User: The target is an Hpt domain-containing protein from Chitinibacteraceae.

Target sequence: MGVEQDALRPALLDAELASVERALTEVRMQIGMDLRAELLGAFLPLLQETMQRLPVALAAGEAEQAVRYAHKLKGAALQLGAGQLADGCRQIEAAARGGLLDTAAAALPRVLQLGHGLLSRLKSQ

Starting nanobody, numbered sequentially along the chain: QVQLVESGGGLVQAGDSLRLSCAASGLTDGLEFMGWFRQAPGREREFVASINDSGFTIYGTDSVKGRFAISRDNAKNTMYLQMNSLKPEDTAVYYCAAARDLRSVLDYDYWGQGTQVTVSS

This is the structural model for those sequences.
């Protein structure tokens, strides 16, 4: 989109990916089980569905649906170590719970950009 | 302070089913993450499955996927593990775990005392 807001900041997406990889490594080191396929297998479909449906719910004024999508993705993102994505989801969730749908919609572009970036980078592995 | 109590364990034969329950009580507000772990004698603790308050689920290994189903009733603060087609290798003490904030699948704050599941061949 515009140069002013190029949310595809390579360093930010790279940092988010590194955090996810650290979380996957930590699980493997602590329990001796490689859960990469299981965690990504659960996470990536949820991420894809949320990227498709959350914008629609916000545009339709469906606050309860937006809360559910944002909350669900936030929880999954935390389990994967995707802290930046989780923070964006938390902002949308809080705004939507308060009925502030314009505020929630303003936070959406960052979530979509991080989410699509993660989808692209984690699917190709 | 949260207390977790597992129930539903027992002695069964291979191929049988069991349903485990984990009831949370105390200060349960914001208890977003719950999970099941198991430990057989002389072995390391093994992750079985987890669920958050939105129903997002993760299963441990292929050996449990398709046979076990985790679920959760948020109104009752209770988590369940339906275990079908049980095998002798599923014999273990099963532990319930819960957390308000979770950085990884192992980062749980509260643990139950465990319930024994024994599967005879």
């Amino acid at each position: 989109m515009g140069v002013e807001q190029d949310a595809l900041r390579p360093a930010l997406l790279d940092a988010e990916l590194a955090s996810v990889e650290r979380a996957l490594t930590e699980v493997r080191m602590q329990i001796g089980m490689d859960l990469r396929a299981e965690l990504l297998g659960a996470f990536l479909p949820l991420l894809q569905e949320t990227m498709q449906r959350l914008p629609v719910a916000l545009a339709a004024g469906e606050a309860e649906q937006a809360v559910r999508y944002a909350h669900k993705l936030k929880g999954a993102a935390l389990q994967l170590g995707a802290g930046q994505l989780a923070d964006g989801c938390r902002q949308i969730e809080a705004a939507a719970r308060g009925g502030l749908l314009d505020t929630a919609a303003a936070a959406l572009p960052r979530v979509l950009q991080l989410g699509h970036g993660l989808l692209s980078r984690l699917k190709s592995q | 302070q949260v207390q977790l109590v597992e129930s539903g364990g027992g002695l069964v034969q291979a191929g049988d089913s069991l349903r485990l329950s984990c009831a949370a009580s105390g200060l349960t507000d914001g208890l977003e993450f719950m999970g099941w772990f198991r430990q057989a004698p002389g072995r390391e603790r093994e992750f079985v499955a987890s669920i958050n308050d939105s129903g997002f689920t993760i299963y441990g290994t292929d050996s449990v996927k398709g046979r076990f189903a985790i679920s959760r009733d948020n109104a009752k603060n209770t988590m369940y593990l339906q275990m079908n087609s049980l095998k002798p290798e599923d014999t273990a003490v099963y532990y319930c775990a819960a957390a308000r904030d979770l950085r990884s699948v192992l980062d749980y704050d509260y643990w139950g005392q465990g319930t024994q599941v024994t599967v005879s061949s």

All structures and outcomes here are computed predictions, unconfirmed by experiment.

What does S54→Q do in the binder's CDR2?

Model: S54 rests against the target's K72. With glutamine, the mutant ranks far lower than the starting design, which remains the baseline. The nanobody can no longer be placed reliably on the target, so there are no new contacts to interpret. The longer side chain may simply lack room.

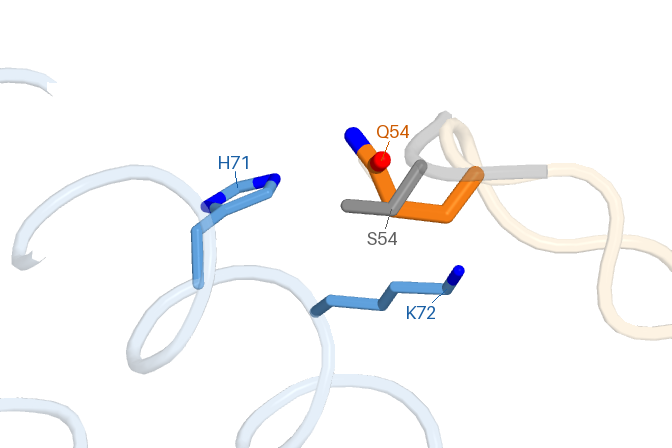
The S54→Q site, with the old side chain in gray, the new one in orange and target residues H71 and K72 in blue. Only one of the repeated predictions is pictured each time, with dashes for its possible hydrogen bonds; some don't hold up in repeat predictions, and the text doesn't count them.

User: What about D53→Q, next door?

Model: D53 lies against the target's H71 and hydrogen-bonds to it. This mutant is a poorer predicted binder, so D53 stays. Glutamine only grazes H71 and makes no hydrogen bond, suggesting that the pairing depends on aspartate's length or charge.

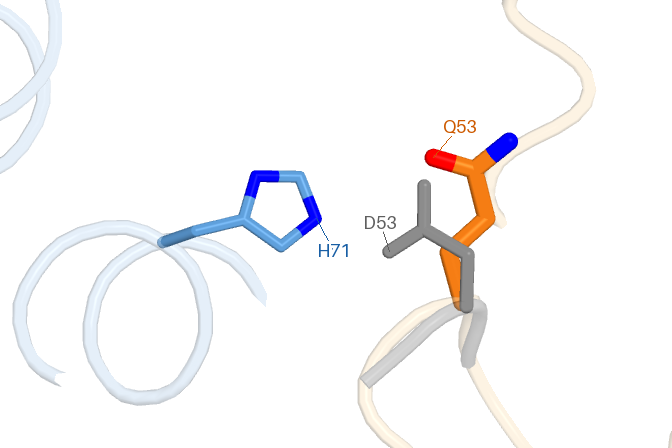
D53→Q beside target H71.

User: How does F33→M + S54→A fare?

Model: F33 in CDR1 covers the target's G75 and Q79, while S54 meets its K72. The modelled interface deteriorates, and neither substitution is kept. A54 still touches K72, but M33 holds only Q79. Other contacts shift too: binder N52 gains a hydrogen bond to Q79, while binder L102 loses contact with it. A flat ring may cover the surface over a glycine better than methionine does, though the two substitutions cannot be judged separately.

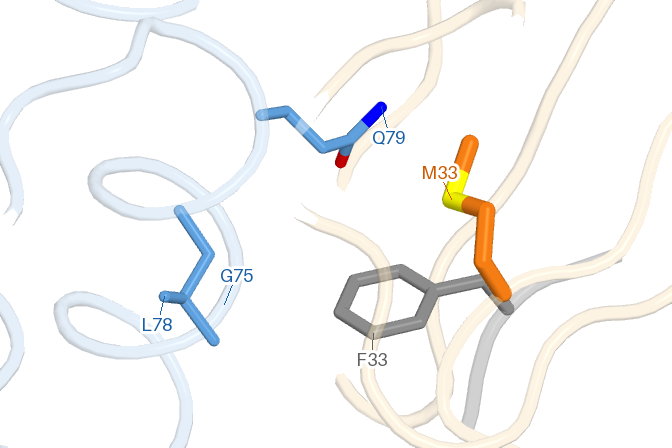
F33→M with target G75, L78 and Q79.

User: And a smaller residue at position 53, D53→S?

Model: This again replaces the aspartate bonded to target H71. It is predicted to be severely damaging and is dropped. No dependable bound arrangement emerges. Since both a longer and a shorter neutral residue do worse, H71 probably favors a carboxylate at aspartate's reach.

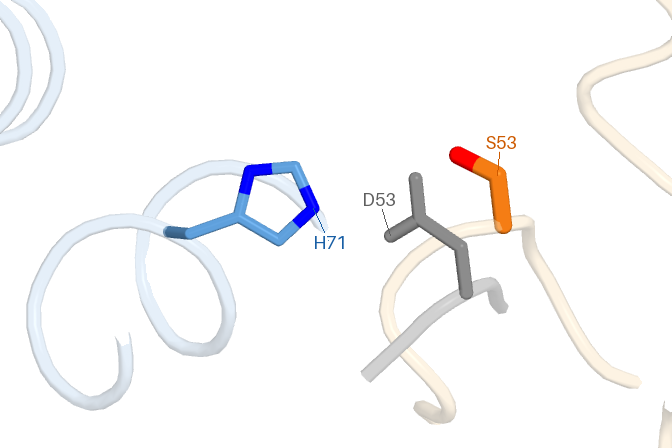
D53→S next to target H71.

User: What happens with R100→H in CDR3?

Model: R100 has no consistent contact with the target. The mutant ranks higher and becomes the baseline. H100 makes no lasting contact either, but binder S104 gains a hydrogen bond to target E26, and binder V105 picks up target A23 and Q79. Binder L106 loses target I31. The benefit may be indirect, arising from how the loop sits.

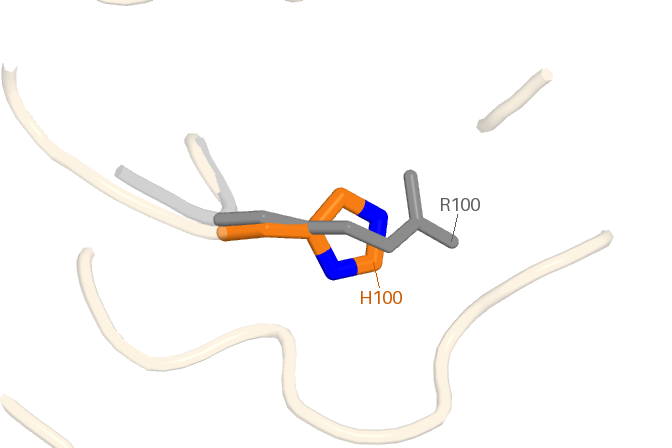
R100→H, with no target residue near enough to draw.

User: How about N52→L in CDR2?

Model: N52 brushes the target's K72, G75, A76 and Q79. The leucine mutant is a much poorer predicted binder and is set aside. L52 packs against G75 and Q79, and binder L106 regains target I31. However, the binder's F33 loses G75, its I58 loses target E38, and its S104 no longer bonds to E26. A bulky nonpolar group here may displace its neighbors.

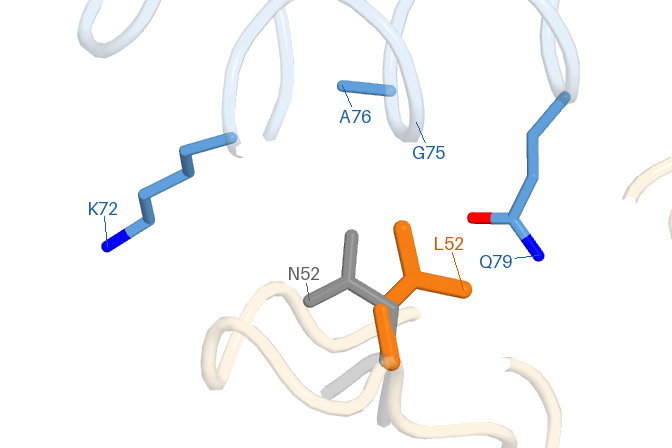
N52→L among target K72, G75, A76 and Q79.

User: What does L106→V do?

Model: In the baseline, this CDR3 leucine touches the target's V27. The modelled interface improves, and V106 is carried forward with H100. Valine contacts V27, Q30 and I31 along the target helix. Its neighbor V105 trades target A23 and V27 for L39 and a backbone-to-backbone hydrogen bond with Q79, while S104 loses its bond to E26. The shorter hydrophobic side chain seems to let the loop settle more snugly.

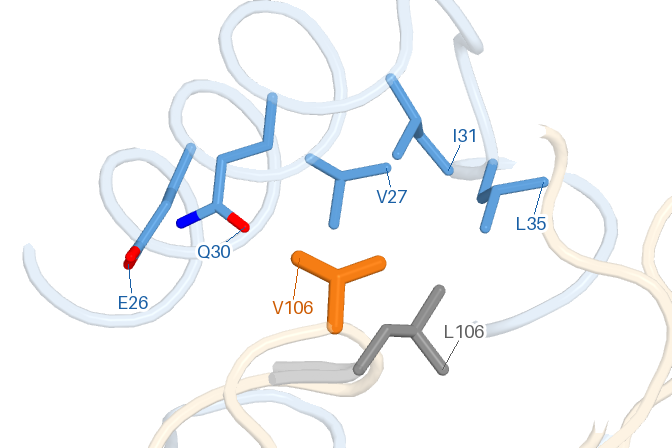
L106→V with target E26, V27, Q30, I31 and L35.

User: And reversing a CDR3 charge with D107→R?

Model: D107 sits near the target's E26, which is also negative. The mutant ranks lower, so the aspartate remains. R107 does lie against E26 and form a salt bridge, but target Q79 loses its hydrogen bonds to binder S50 and the V105 backbone. Those bonds plausibly matter more than the new charge pair.

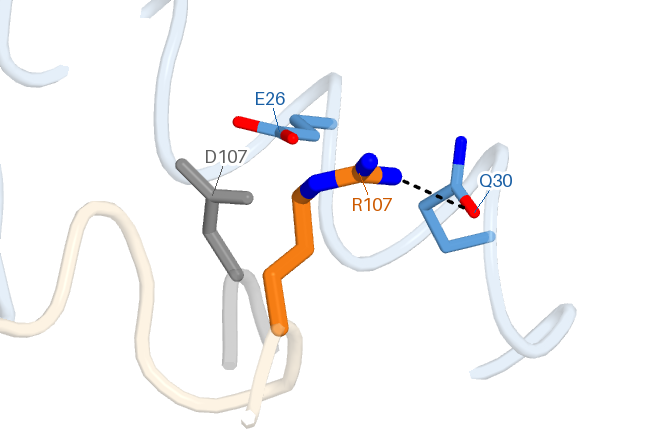
D107→R near target E26 and Q30.

User: What about N52→D + S104→N?

Model: Both old residues make only glancing contacts, N52 with target K72, G75, A76 and Q79, and S104 in CDR3 with target A23, E26, L78 and Q79. The pair is predicted to be advantageous and joins the baseline. D52 keeps the same light contacts, N104 settles against target V27, and binder V105 adds packing against Q79. A closer CDR3 fit could explain the gain, as could a negative charge near K72, so neither substitution can take the credit alone.

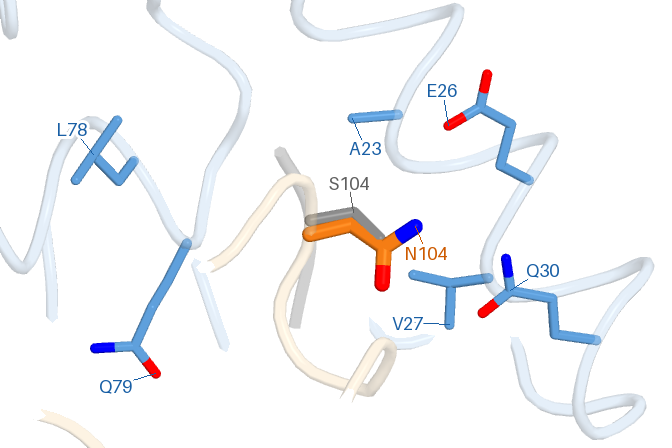
S104→N with target A23, E26, V27, Q30, L78 and Q79.

User: How does I58→V fare in CDR2?

Model: I58 leans on the target's E38 and L39. The substitution is predicted to be tolerated, ranking about level, and the baseline keeps isoleucine. Valine holds both contacts, while binder F56 exchanges target K72 for Q79. Isoleucine's extra carbon appears dispensable.

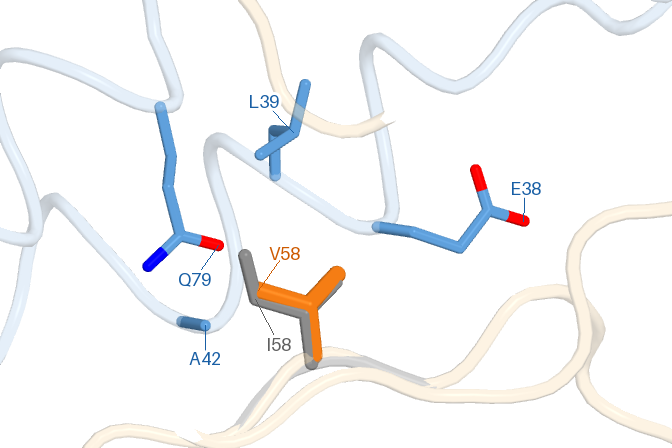
I58→V with target E38, L39, A42 and Q79.

User: What happens with L102→D + N104→Q in CDR3?

Model: L102 contacts target Q79, and N104 contacts target V27. The modelled interface deteriorates sharply, and the baseline stands. Neither new residue keeps a stable contact. Binder V105 also loses target L39 and its backbone bond to Q79, and binder F56 loses K72. Replacing a hydrophobic residue with a charge while lengthening another side chain may unseat the loop.

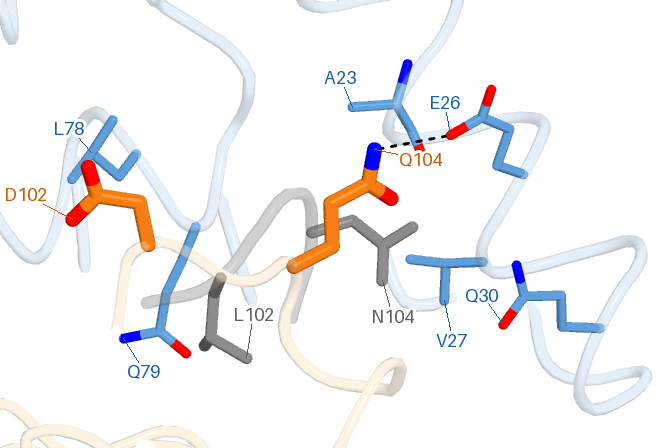
L102→D + N104→Q with target A23, E26, V27, Q30, L78 and Q79.

User: And Y59→R + N104→Q?

Model: Y59 in CDR2 just reaches target E38, and N104 again starts against V27. This mutant is a poorer predicted binder and is not kept. R59 stays at the fringe of E38 without a salt bridge, while Q104 only skims V27 and the surrounding target residues. Both mutants containing Q104 lose the V27 packing, which hints that asparagine fits better, though neither isolates that substitution.

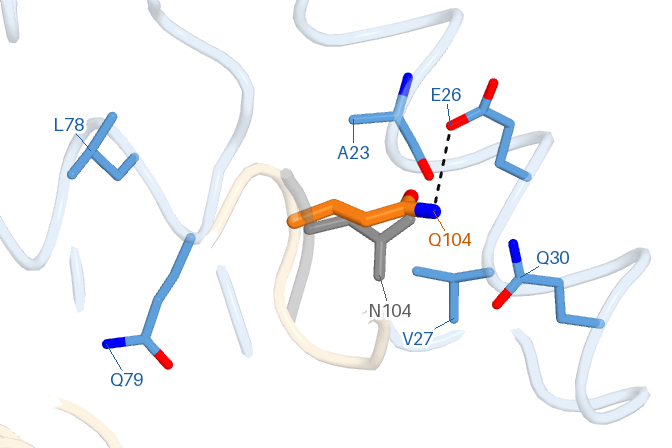
N104→Q with target A23, E26, V27, Q30, L78 and Q79.

User: What does E32→D + S50→I do?

Model: E32 in CDR1 forms a salt bridge with target K74, and S50 in CDR2 hydrogen-bonds to target Q79. The mutant ranks far lower, so both original residues stay. D32 loses the bridge and merely brushes target H71, while I50 touches Q79 with a side chain that cannot hydrogen-bond. The binder's F56 and V106 also lose target K72 and I31, respectively. Aspartate is probably too short to reach K74, but either lost polar contact could drive the decline.

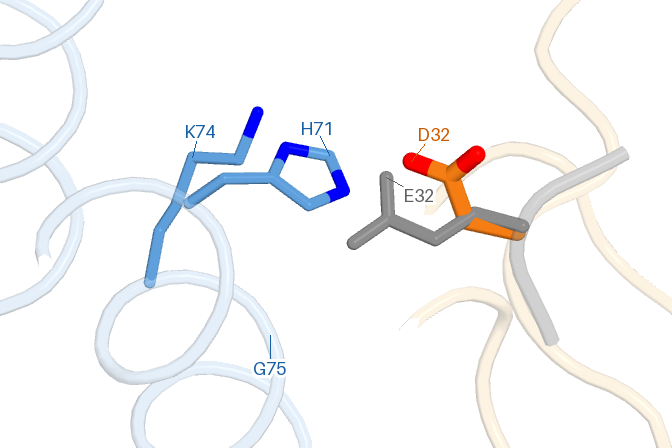
E32→D near target H71, K74 and G75.

User: How about F56→H?

Model: F56 in CDR2 nestles among the target's A42, F43, L46, K72 and A76. The modelled interface is about as good as before, and the baseline retains phenylalanine. Histidine keeps A42, L46 and A76 while giving up F43 and K72. A smaller, more polar ring apparently covers enough of this largely hydrophobic patch.

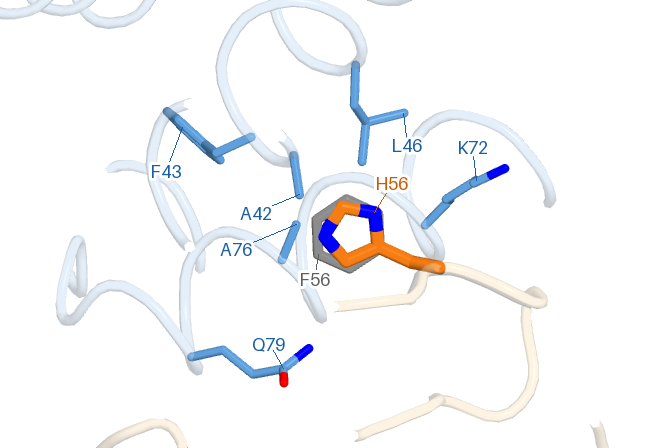
F56→H among target A42, F43, L46, K72, A76 and Q79.

User: And V105→H in CDR3?

Model: V105 sits against target L39 and Q79, and its backbone hydrogen-bonds to that of Q79. Histidine is predicted to be highly damaging and is not adopted. H105 still touches L39 and makes a hydrogen bond to Q79, but the bond between backbones disappears, as does binder F56's contact with K72. Compact valine likely holds the main chain in a position that the larger ring does not allow.

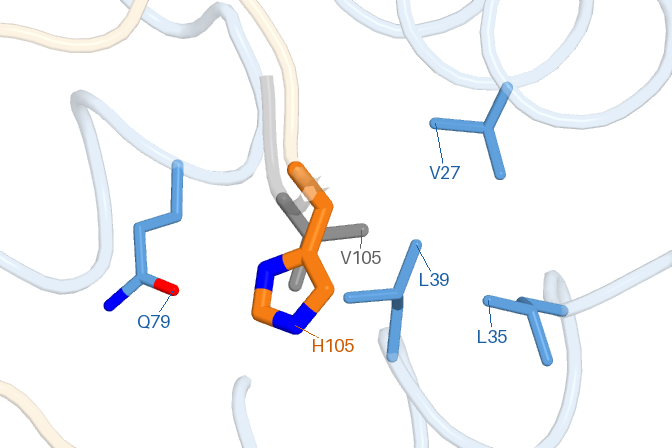
V105→H with target V27, L35, L39 and Q79.

User: Which design is best overall?

Model: The one carrying N52→D + R100→H + S104→N + L106→V, which is a far better predicted binder than the start and has a confidently modelled interface.

Its sequence is: QVQLVESGGGLVQAGDSLRLSCAASGLTDGLEFMGWFRQAPGREREFVASIDDSGFTIYGTDSVKGRFAISRDNAKNTMYLQMNSLKPEDTAVYYCAAAHDLRNVVDYDYWGQGTQVTVSS

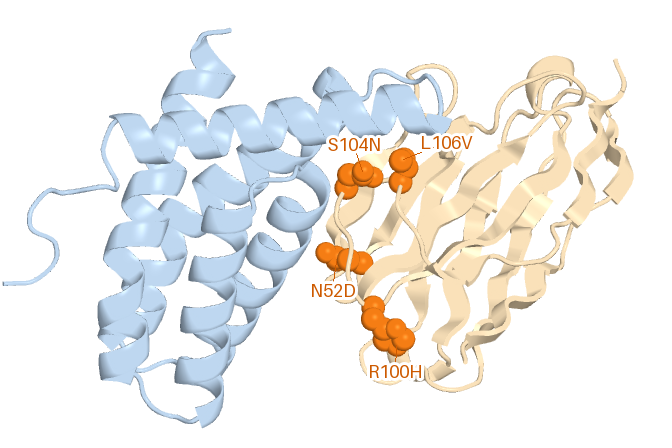
The whole final complex, with the target in pale blue, the binder in pale orange and side chains that differ from the start as orange spheres.

User: What does this target want from a binder?

Model: The predictions favor a binder that surrounds target Q79, with hydrogen bonds from S50 and the V105 backbone and packing from F33, L102 and V105. They favor acidic side chains of suitable reach, with D53 facing target H71 and, less certainly, E32 facing target K74.

The target's hydrophobic surfaces suit compact residues: valine at binder position 105 against L39, and at 106 against V27 and I31. Binder position 56 accepts phenylalanine or histidine, and 58 accepts isoleucine or valine. Framework residues E46 and F47 add contacts around target M33 and L35, with no alternatives tested. Short polar residues appear to suit binder positions 52, 54 and 104, and histidine is preferred to arginine at 100 despite making no stable contact.

The predictions argue against extra bulk at 54 or 105, leucine at 52, replacing D53, and gaining a salt bridge at 107 at the expense of the hydrogen bonds to Q79.